# Fitting an antibody Fv to a strand and helix of acylphosphatase

This site on an acylphosphatase from Alphaproteobacteria posed a problem of mixed chemistry. Its strands and adjoining helix interleave charged and aliphatic side chains, so a binder had to cover hydrophobic surface without stripping water from charges and leaving them unpaired.

Target: MTDEVITRHVLISGRVQGVGYRAWCRREAEERGLSGWVRNRQNGDVEAVFSGPPEAVEAIILACRKGPGWARVDDVEIISDGAPIRGPFEMRATR

Starting Fv: VH: EVQLVESGGGLVQPGGSLKLSCAASGFTFSKYAMNWVRQAPGKGLEWVARIQEKFLGYDTYYADSVKDRFTISRDDSKNTAYLQMNNLKTEDTAVYYCARGARIGGTNLDYWGQGTLVTVSS VL: QTVVTQEPSLTVSPGGTVTLTCGSSTGAVDELHLANWVQQKPGQAPRGLIGSTSKRFSGTPARFSGSLLGGKAALTLSGVQPEDEAEYYCLLRVSPLPVFGGGTKLTVL

The predicted pose of the binder on its target:
């Protein structure tokens, strides 16, 4: 169905903190009409959840492989599914 | 039923090359990451390489011990993953398994093949 | 280089309970390490048991459970059967690479 919503929990590793990654990620998610959130992790990863139409979720995950211009992305891993999330895409505190 | 069948192992001299194949069936191959794991005689498991699924752009990752000598690839039209091994060394002697990445978390390995033996010896 | 550490060997009586652990040299193991437990019986190919710390794969007996315990991944076998005698490997996602532990030989006596 074209109205399907999927939710994907991802980890992004590399030189991905301190390079504008979360702000870039929020902007990309907003442009694609996605819900979810992004945050830094203390181990140096960026952690995100994307929720929305399958093609939009898959597109932002593929875009995460490149990230903003100063990022060096070594890996993008989908680590779980989840229930649909609604509302604006959020930037969350580091954990 | 998920099945993975490795082939292409054999005896090769140091400096030689081999190409391993992993024929997959029973699942939508293009949606899963594929991995190679090896086990030297009497030793534990060592992860060797991973190739991501189509929607993640087929990115490849290698253990430092094989980087620049081994190349993982896949052909989704043939449901097959490959490991090209060049400049083989005696320490590459092992049973080589292909393993499917879990549907989520492709570094998690759910289904395994029976393995193919590679012996590197003069 | 990240080292993943497991007990080299453990012994348990049939019907007993045993817990295998899996630690990382880089710090505490958490849910983002995606701990994966793999069983290998003598002379056989490996078999995946548990992924994402605690999720049993299809066909994994309920006596196997995965968890986080004291900063390590843990595999607990409750009601151990003679056929559980095997080597058990832990695989952790430690960015950027997955890393196997050295394996635990479980003896059922």
């Amino acid at each position: 169905m074209t109205d399907e919503v999927i939710t994907r929990h991802v980890l992004i590793s590399g030189r991905v903190q301190g390079v504008g990654y979360r702000a870039w990620c929020r902007r990309e998610a907003e442009e694609r009409g996605l819900s979810g959130w992004v945050r830094n992790r203390q181990n140096g990863d960026v952690e995100a959840v994307f929720s929305g139409p399958p093609e939009a979720v898959e597109a932002i995950i593929l875009a995460c492989r490149k990230g903003p211009g100063w990022a060096r992305v070594d890996d993008v891993e989908i680590i779980s599914d989840g229930a649909p999330i609604r509302g604006p895409f959020e930037m969350r505190a580091t954990r | 039923e998920v099945q993975l069948v490795e082939s292409g192992g054999g005896l090769v001299q140091p400096g030689g090359s081999l190409k391993l194949s992993c024929a997959a069936s029973g699942f939508t191959f293009s949606k899963y990451a594929m991995n190679w794991v090896r086990q030297a005689p009497g030793k534990g498991l060592e992860w060797v390489a991973r190739i991501q699924e189509k929607f993640l752009g087929y990115d490849t990752y290698y253990a430092d011990s094989v980087k620049d000598r081994f190349t993982i690839s896949r052909d989704d039209s043939k449901n097959t993953a490959y490991l090209q091994m060049n400049n083989l060394k005696t320490e590459d002697t092992a049973v080589y398994y292909c393993a499917r990445g879990a549907r989520i978390g492709g570094t998690n390995l759910d289904y395994w093949g029976q393995g193919t033996l590679v012996t590197v010896s003069s | 280089q990240t080292v993943v550490t497991q007990e080299p060997s453990l012994t348990v009586s049939p019907g007993g309970t045993v817990t295998l652990t899996c630690g990382s040299s880089t710090g505490a193991v958490d849910e983002l390490h995606l701990a994966n437990w793999v069983q290998q019986k003598p002379g056989q190919a490996p078999r995946g048991l548990i992924g994402s710390t605690s999720k049993r794969f299809s066909g994994t007996p309920a006596r196997f459970s995965g968890s986080l315990l004291g900063g390590k991944a843990a595999l607990t076998l409750s009601g151990v059967q003679p056929e559980d005698e095997a080597e058990y490997y832990c695989l952790l996602r430690v960015s950027p690479l997955p890393v196997f532990g050295g394996g635990t030989k479980l003896t059922v006596l």

Binder residues carry H: or L: for the heavy or light chain, target residues have no prefix, and numbering is sequential along each chain. All structures and changes in binding here were predicted, not measured. Each mutant was compared with the parent sequence, meaning the best design up to that point.

## 1. H:L56F

H:L56F came out ahead in the prediction and became the parent sequence. In CDR-H2, leucine had rested against I78, whereas phenylalanine reached I61, V76 and I78 and kept the backbone hydrogen bond to R65. The ring probably filled the space between helix and strand more completely. Nearby, H:F55 traded I78 for L62, H:R50 lost its salt bridge with E77, and H:Q52 let go of the V76 backbone. H:Q52 still bonded to D75, and L:S95 gained a hydrogen bond to D45.

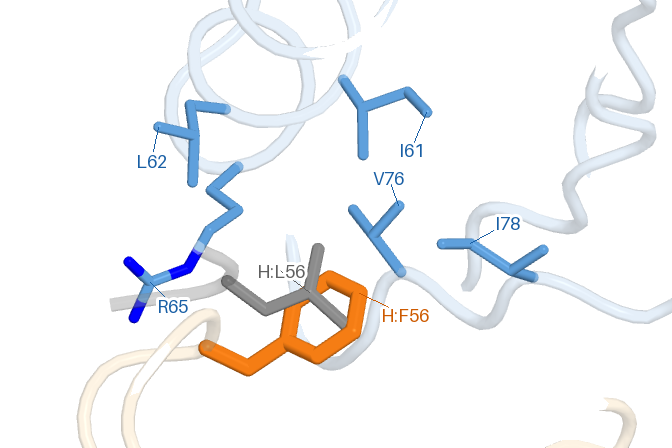
H:L56F, with the old side chain in gray, the new one in orange, and target residues I61, L62, R65, V76 and I78 in blue. These views use one predicted model apiece and draw its polar contacts as dashes; the text follows the consensus of the predictions, so the two can differ.

## 2. H:E53V + L:H33T + L:P98L

Computed binding was essentially unchanged by H:E53V + L:H33T + L:P98L, and the parent sequence stayed. None of these loop positions made a lasting contact with the target before or after. Gains elsewhere, including the H:R50 salt bridge with E77, came with losses at H:Q52 and H:T107.

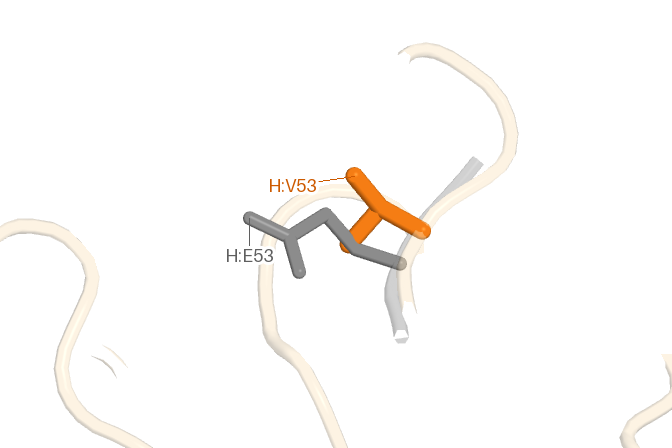
H:E53V, with no target residue near enough to draw.

## 3. H:G57L

H:G57L was predicted to be tolerated but was not kept. Glycine in CDR-H2 had only grazed R65. Leucine lay against it, but the H:F56 backbone lost its hydrogen bond to the same arginine, which may have cancelled the benefit.

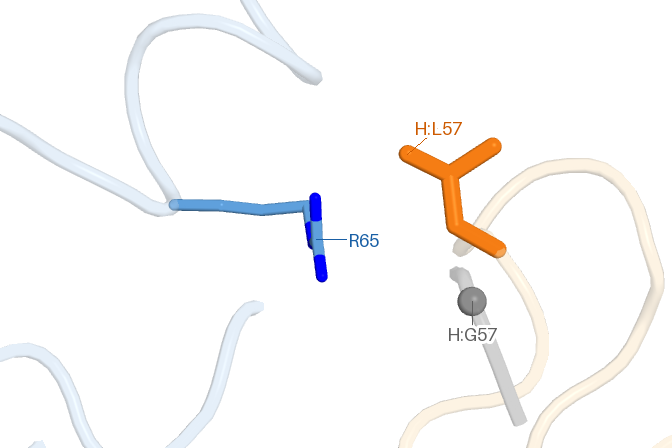
H:G57L beside target R65.

## 4. H:Q52K

With H:Q52K, computed binding went up sharply, and the mutation was carried forward. This CDR-H2 glutamine had hydrogen-bonded to D75. Lysine formed a salt bridge there and also bonded to the V76 backbone. Its ammonium group apparently suited a strand offering both a carboxylate and a backbone acceptor.

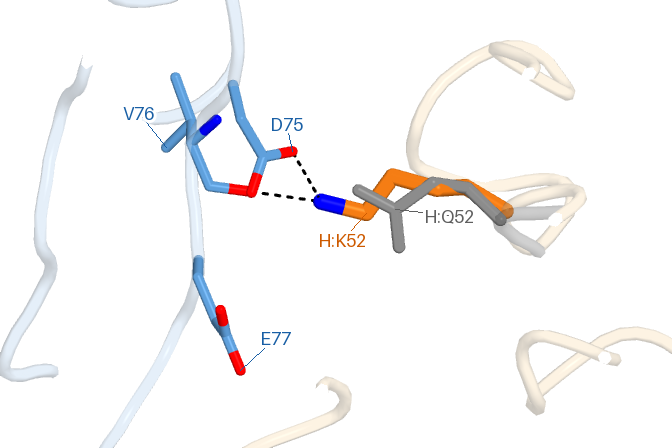
H:Q52K with target D75, V76 and E77.

## 5. H:K52R + H:F56L + H:I104V

The mutant H:K52R + H:F56L + H:I104V ranked lower and was dropped. Arginine paired with D75 and E77 but gave up the V76 backbone. Leucine lost the ring's contacts with I61, V76 and I78, while valine in CDR-H3 still met I79 and S80. Lost packing was a plausible cause, although the mutations were not separated.

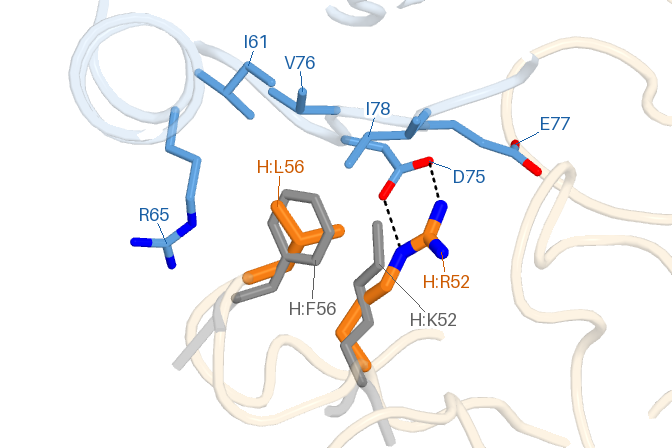
H:F56L and H:K52R with target I61, R65 and D75 through I78.

## 6. H:F56V

H:F56V was predicted to weaken binding, so phenylalanine stayed. Valine preserved the backbone bond to R65 but seemed too short to reach I61, V76 and I78. Although H:K52 gained a salt bridge with E77, CDR-H3 loosened: H:I104 left I79, and the backbone bonds from H:G105 to I78 and H:G106 to E77 disappeared.

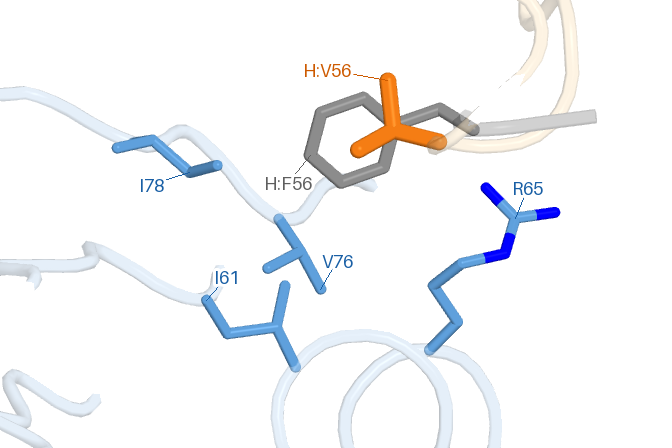
H:F56V with target I61, R65, V76 and I78.

## 7. H:K52Q + H:F56L + H:I104V

H:K52Q + H:F56L + H:I104V fell far behind in the prediction and was set aside. The complex could not be modelled reliably, so there were no new contacts to interpret. This mutant differed from mutant 5 only in having glutamine instead of arginine at H:52, which suggested that positive charge there mattered.

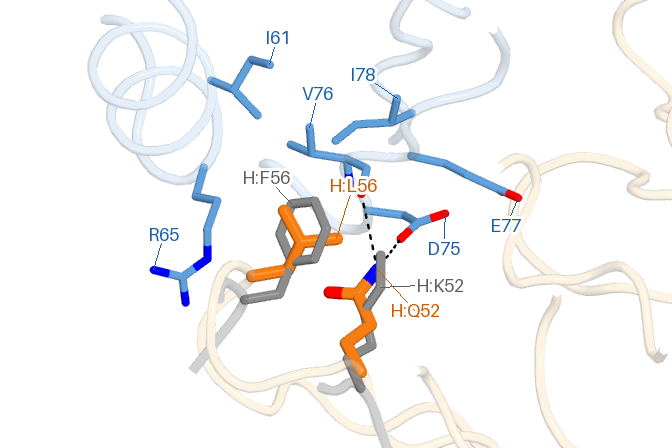
H:F56L and H:K52Q with target I61, R65 and D75 through I78.

## 8. H:T107N

H:T107N ranked level with the parent sequence and was not adopted. Like threonine, asparagine hydrogen-bonded to E77 through both backbone and side chain, so either small polar residue appeared to serve at this CDR-H3 position.

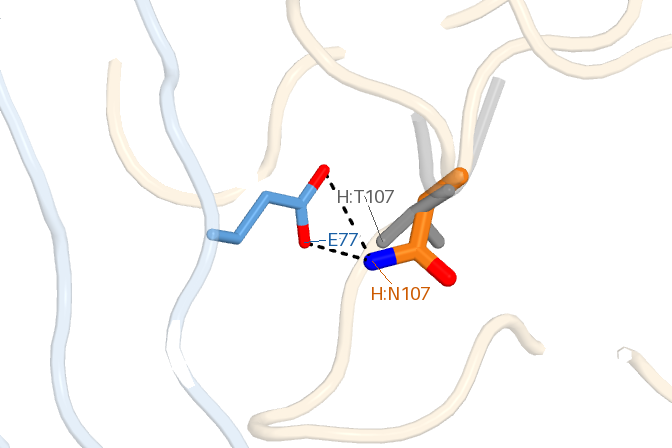
H:T107N beside target E77.

## 9. H:R50L + H:G57R + H:D59I

The CDR-H2 combination H:R50L + H:G57R + H:D59I was predicted to be severely damaging and was discarded. H:L50 lost the arginine's marginal contact with D75, H:R57 leaned on L62, and H:I59 replaced a salt bridge to R65 with simple packing. Hydrogen bonds from H:F56 to R65 and H:T107 to E77 also vanished, though salt bridges formed elsewhere. Removing the acidic partner of R65 while adding a positive charge nearby was probably costly, but no single mutation could be blamed.

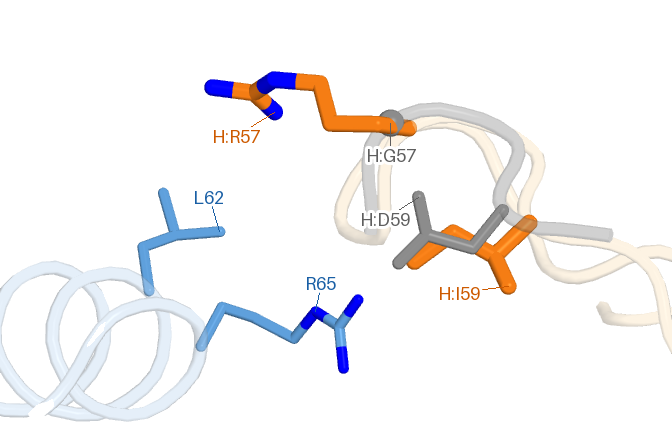
H:G57R and H:D59I with target L62 and R65.

## 10. L:L32D

L:L32D left computed binding about where it was, and leucine was retained. In CDR-L1, leucine had touched L11 and R41. Aspartate kept the L11 contact and formed a salt bridge with R41, but sat close to E47, where repulsion may have offset the gain. Meanwhile, E77 lost its bonds to H:T107 and L:R93 and paired with H:K52.

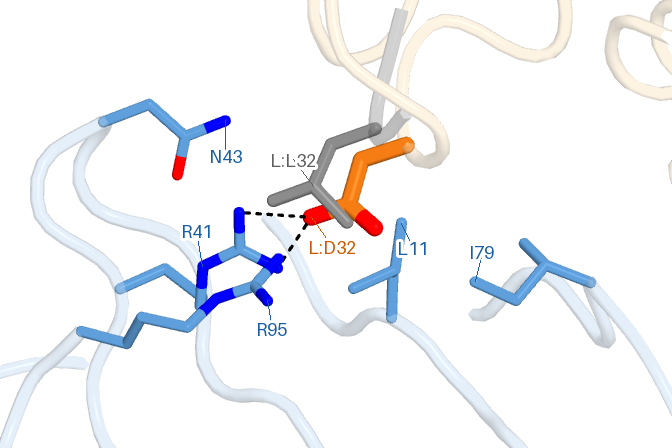
L:L32D with target L11, R41, N43, I79 and R95.

## 11. L:L32S

The prediction was also neutral for L:L32S, which was not carried forward. Serine exchanged packing against L11 and R41 for a hydrogen bond to R41, with a similar reshuffle around E77. The position thus seemed to accept hydrophobic, acidic or small polar side chains.

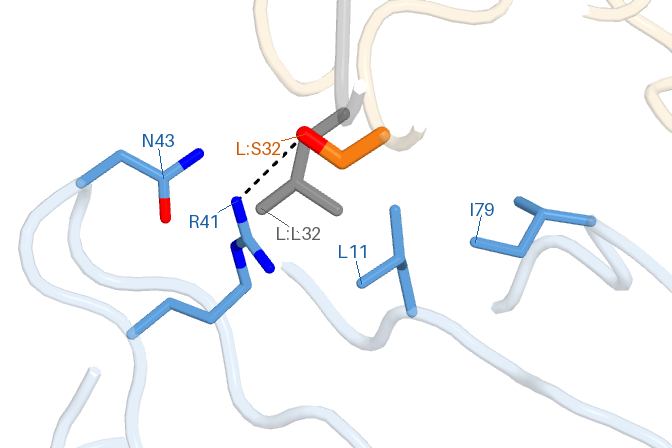
L:L32S with target L11, R41, N43, I79 and R95.

## 12. H:G57L + H:G105P + H:G106V

Together, H:G57L + H:G105P + H:G106V were predicted to strengthen binding, and this mutant became the parent sequence. Leucine again lay against R65 as H:F56 lost its backbone bond there. In CDR-H3, proline exchanged a main-chain hydrogen bond with I78 for packing against I79, while valine kept the backbone bond to E77 and added side-chain contact. H:I104 also reached R8 and I78, and H:Y61 lost a bond to the D74 backbone.

Replacing flexible glycines may have stiffened the loop while covering more of the strand. H:G57L alone had been neutral in an earlier parent sequence, hinting at a role for the CDR-H3 pair without establishing it.

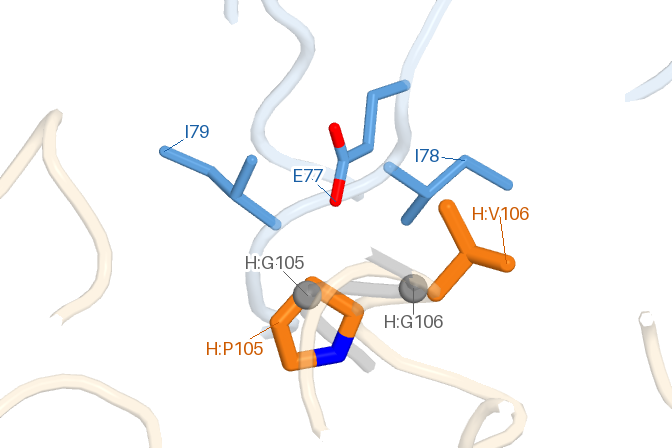
H:G105P and H:G106V with target E77, I78 and I79.

## 13. H:F55L + H:F56L + H:I104V

Computed binding went down with H:F55L + H:F56L + H:I104V, and the parent sequence stood. H:L55 kept E58 but lost I61 and L62. H:L56 only skimmed the patch that phenylalanine had occupied, H:V104 lost R8, and the H:V106 backbone released E77. The smaller side chains probably left the interface underfilled.

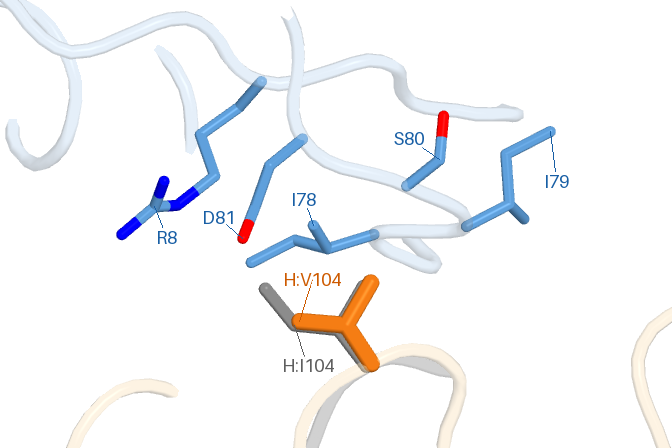
H:I104V with target R8 and I78 through D81.

## 14. H:F55Y + H:F56V + H:I104V

H:F55Y + H:F56V + H:I104V ranked far lower and was not kept. Tyrosine stayed against E58 and hydrogen-bonded to its backbone but left I61 and L62. H:V56 lost I61, V76 and I78 and merely brushed R65, while H:V104 lost R8 and I79. The new polar bond apparently could not replace so much packing, though each mutation's share remained unresolved.

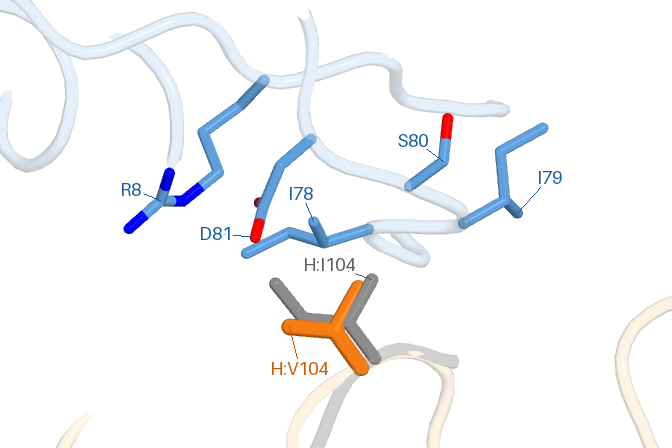
H:I104V in this mutant, with target R8 and I78 through D81.

## 15. L:D30F

L:D30F made no appreciable difference to predicted binding, so aspartate remained. Its salt bridge from CDR-L1 to R41 gave way to a glancing contact by the ring. The contacts did not explain why that loss cost so little.

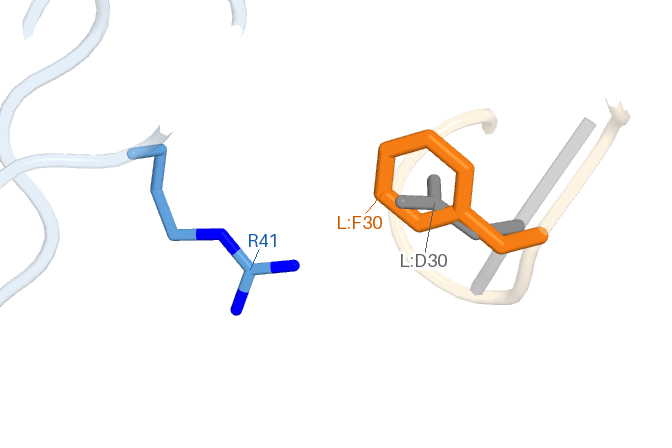
L:D30F beside target R41.

## The final design and what this target wants

Mutant 12 was the best design overall and came out far ahead of the start in the prediction, with a confidently modelled interface. It carried H:Q52K + H:L56F + H:G57L + H:G105P + H:G106V.

Final Fv: VH: EVQLVESGGGLVQPGGSLKLSCAASGFTFSKYAMNWVRQAPGKGLEWVARIKEKFFLYDTYYADSVKDRFTISRDDSKNTAYLQMNNLKTEDTAVYYCARGARIPVTNLDYWGQGTLVTVSS VL: QTVVTQEPSLTVSPGGTVTLTCGSSTGAVDELHLANWVQQKPGQAPRGLIGSTSKRFSGTPARFSGSLLGGKAALTLSGVQPEDEAEYYCLLRVSPLPVFGGGTKLTVL

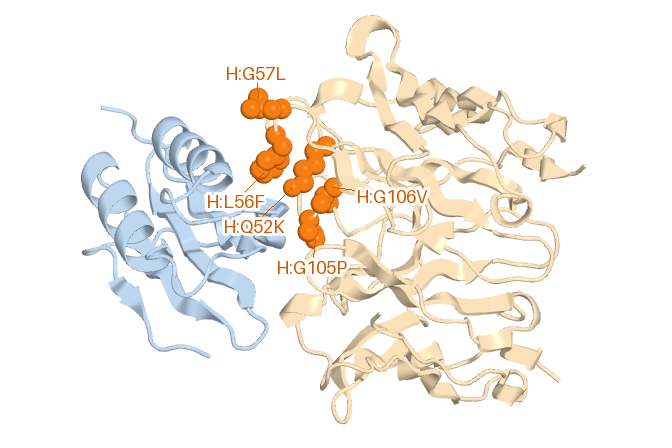
The final complex, with the target in pale blue, the binder in pale orange, and side chains that differ from the start as orange spheres.

The predictions most clearly favored lysine at H:52, engaging D75 and the V76 backbone, and phenylalanine at H:56, spanning I61, V76 and I78. On the weaker evidence of combined mutations, they favored phenylalanine at H:55 against the helix, an acid at H:59 facing R65, and nonpolar H:I104, H:P105 and H:V106 along the strand from E77 to S80.

There was more latitude at H:107, where threonine or asparagine could bond to E77, at H:57, which took glycine or leucine, and at L:30 and L:32. The predictions argued against neutralizing H:52, shrinking H:56 to an aliphatic side chain, and making the surroundings of R65 more positive while removing its acidic partner.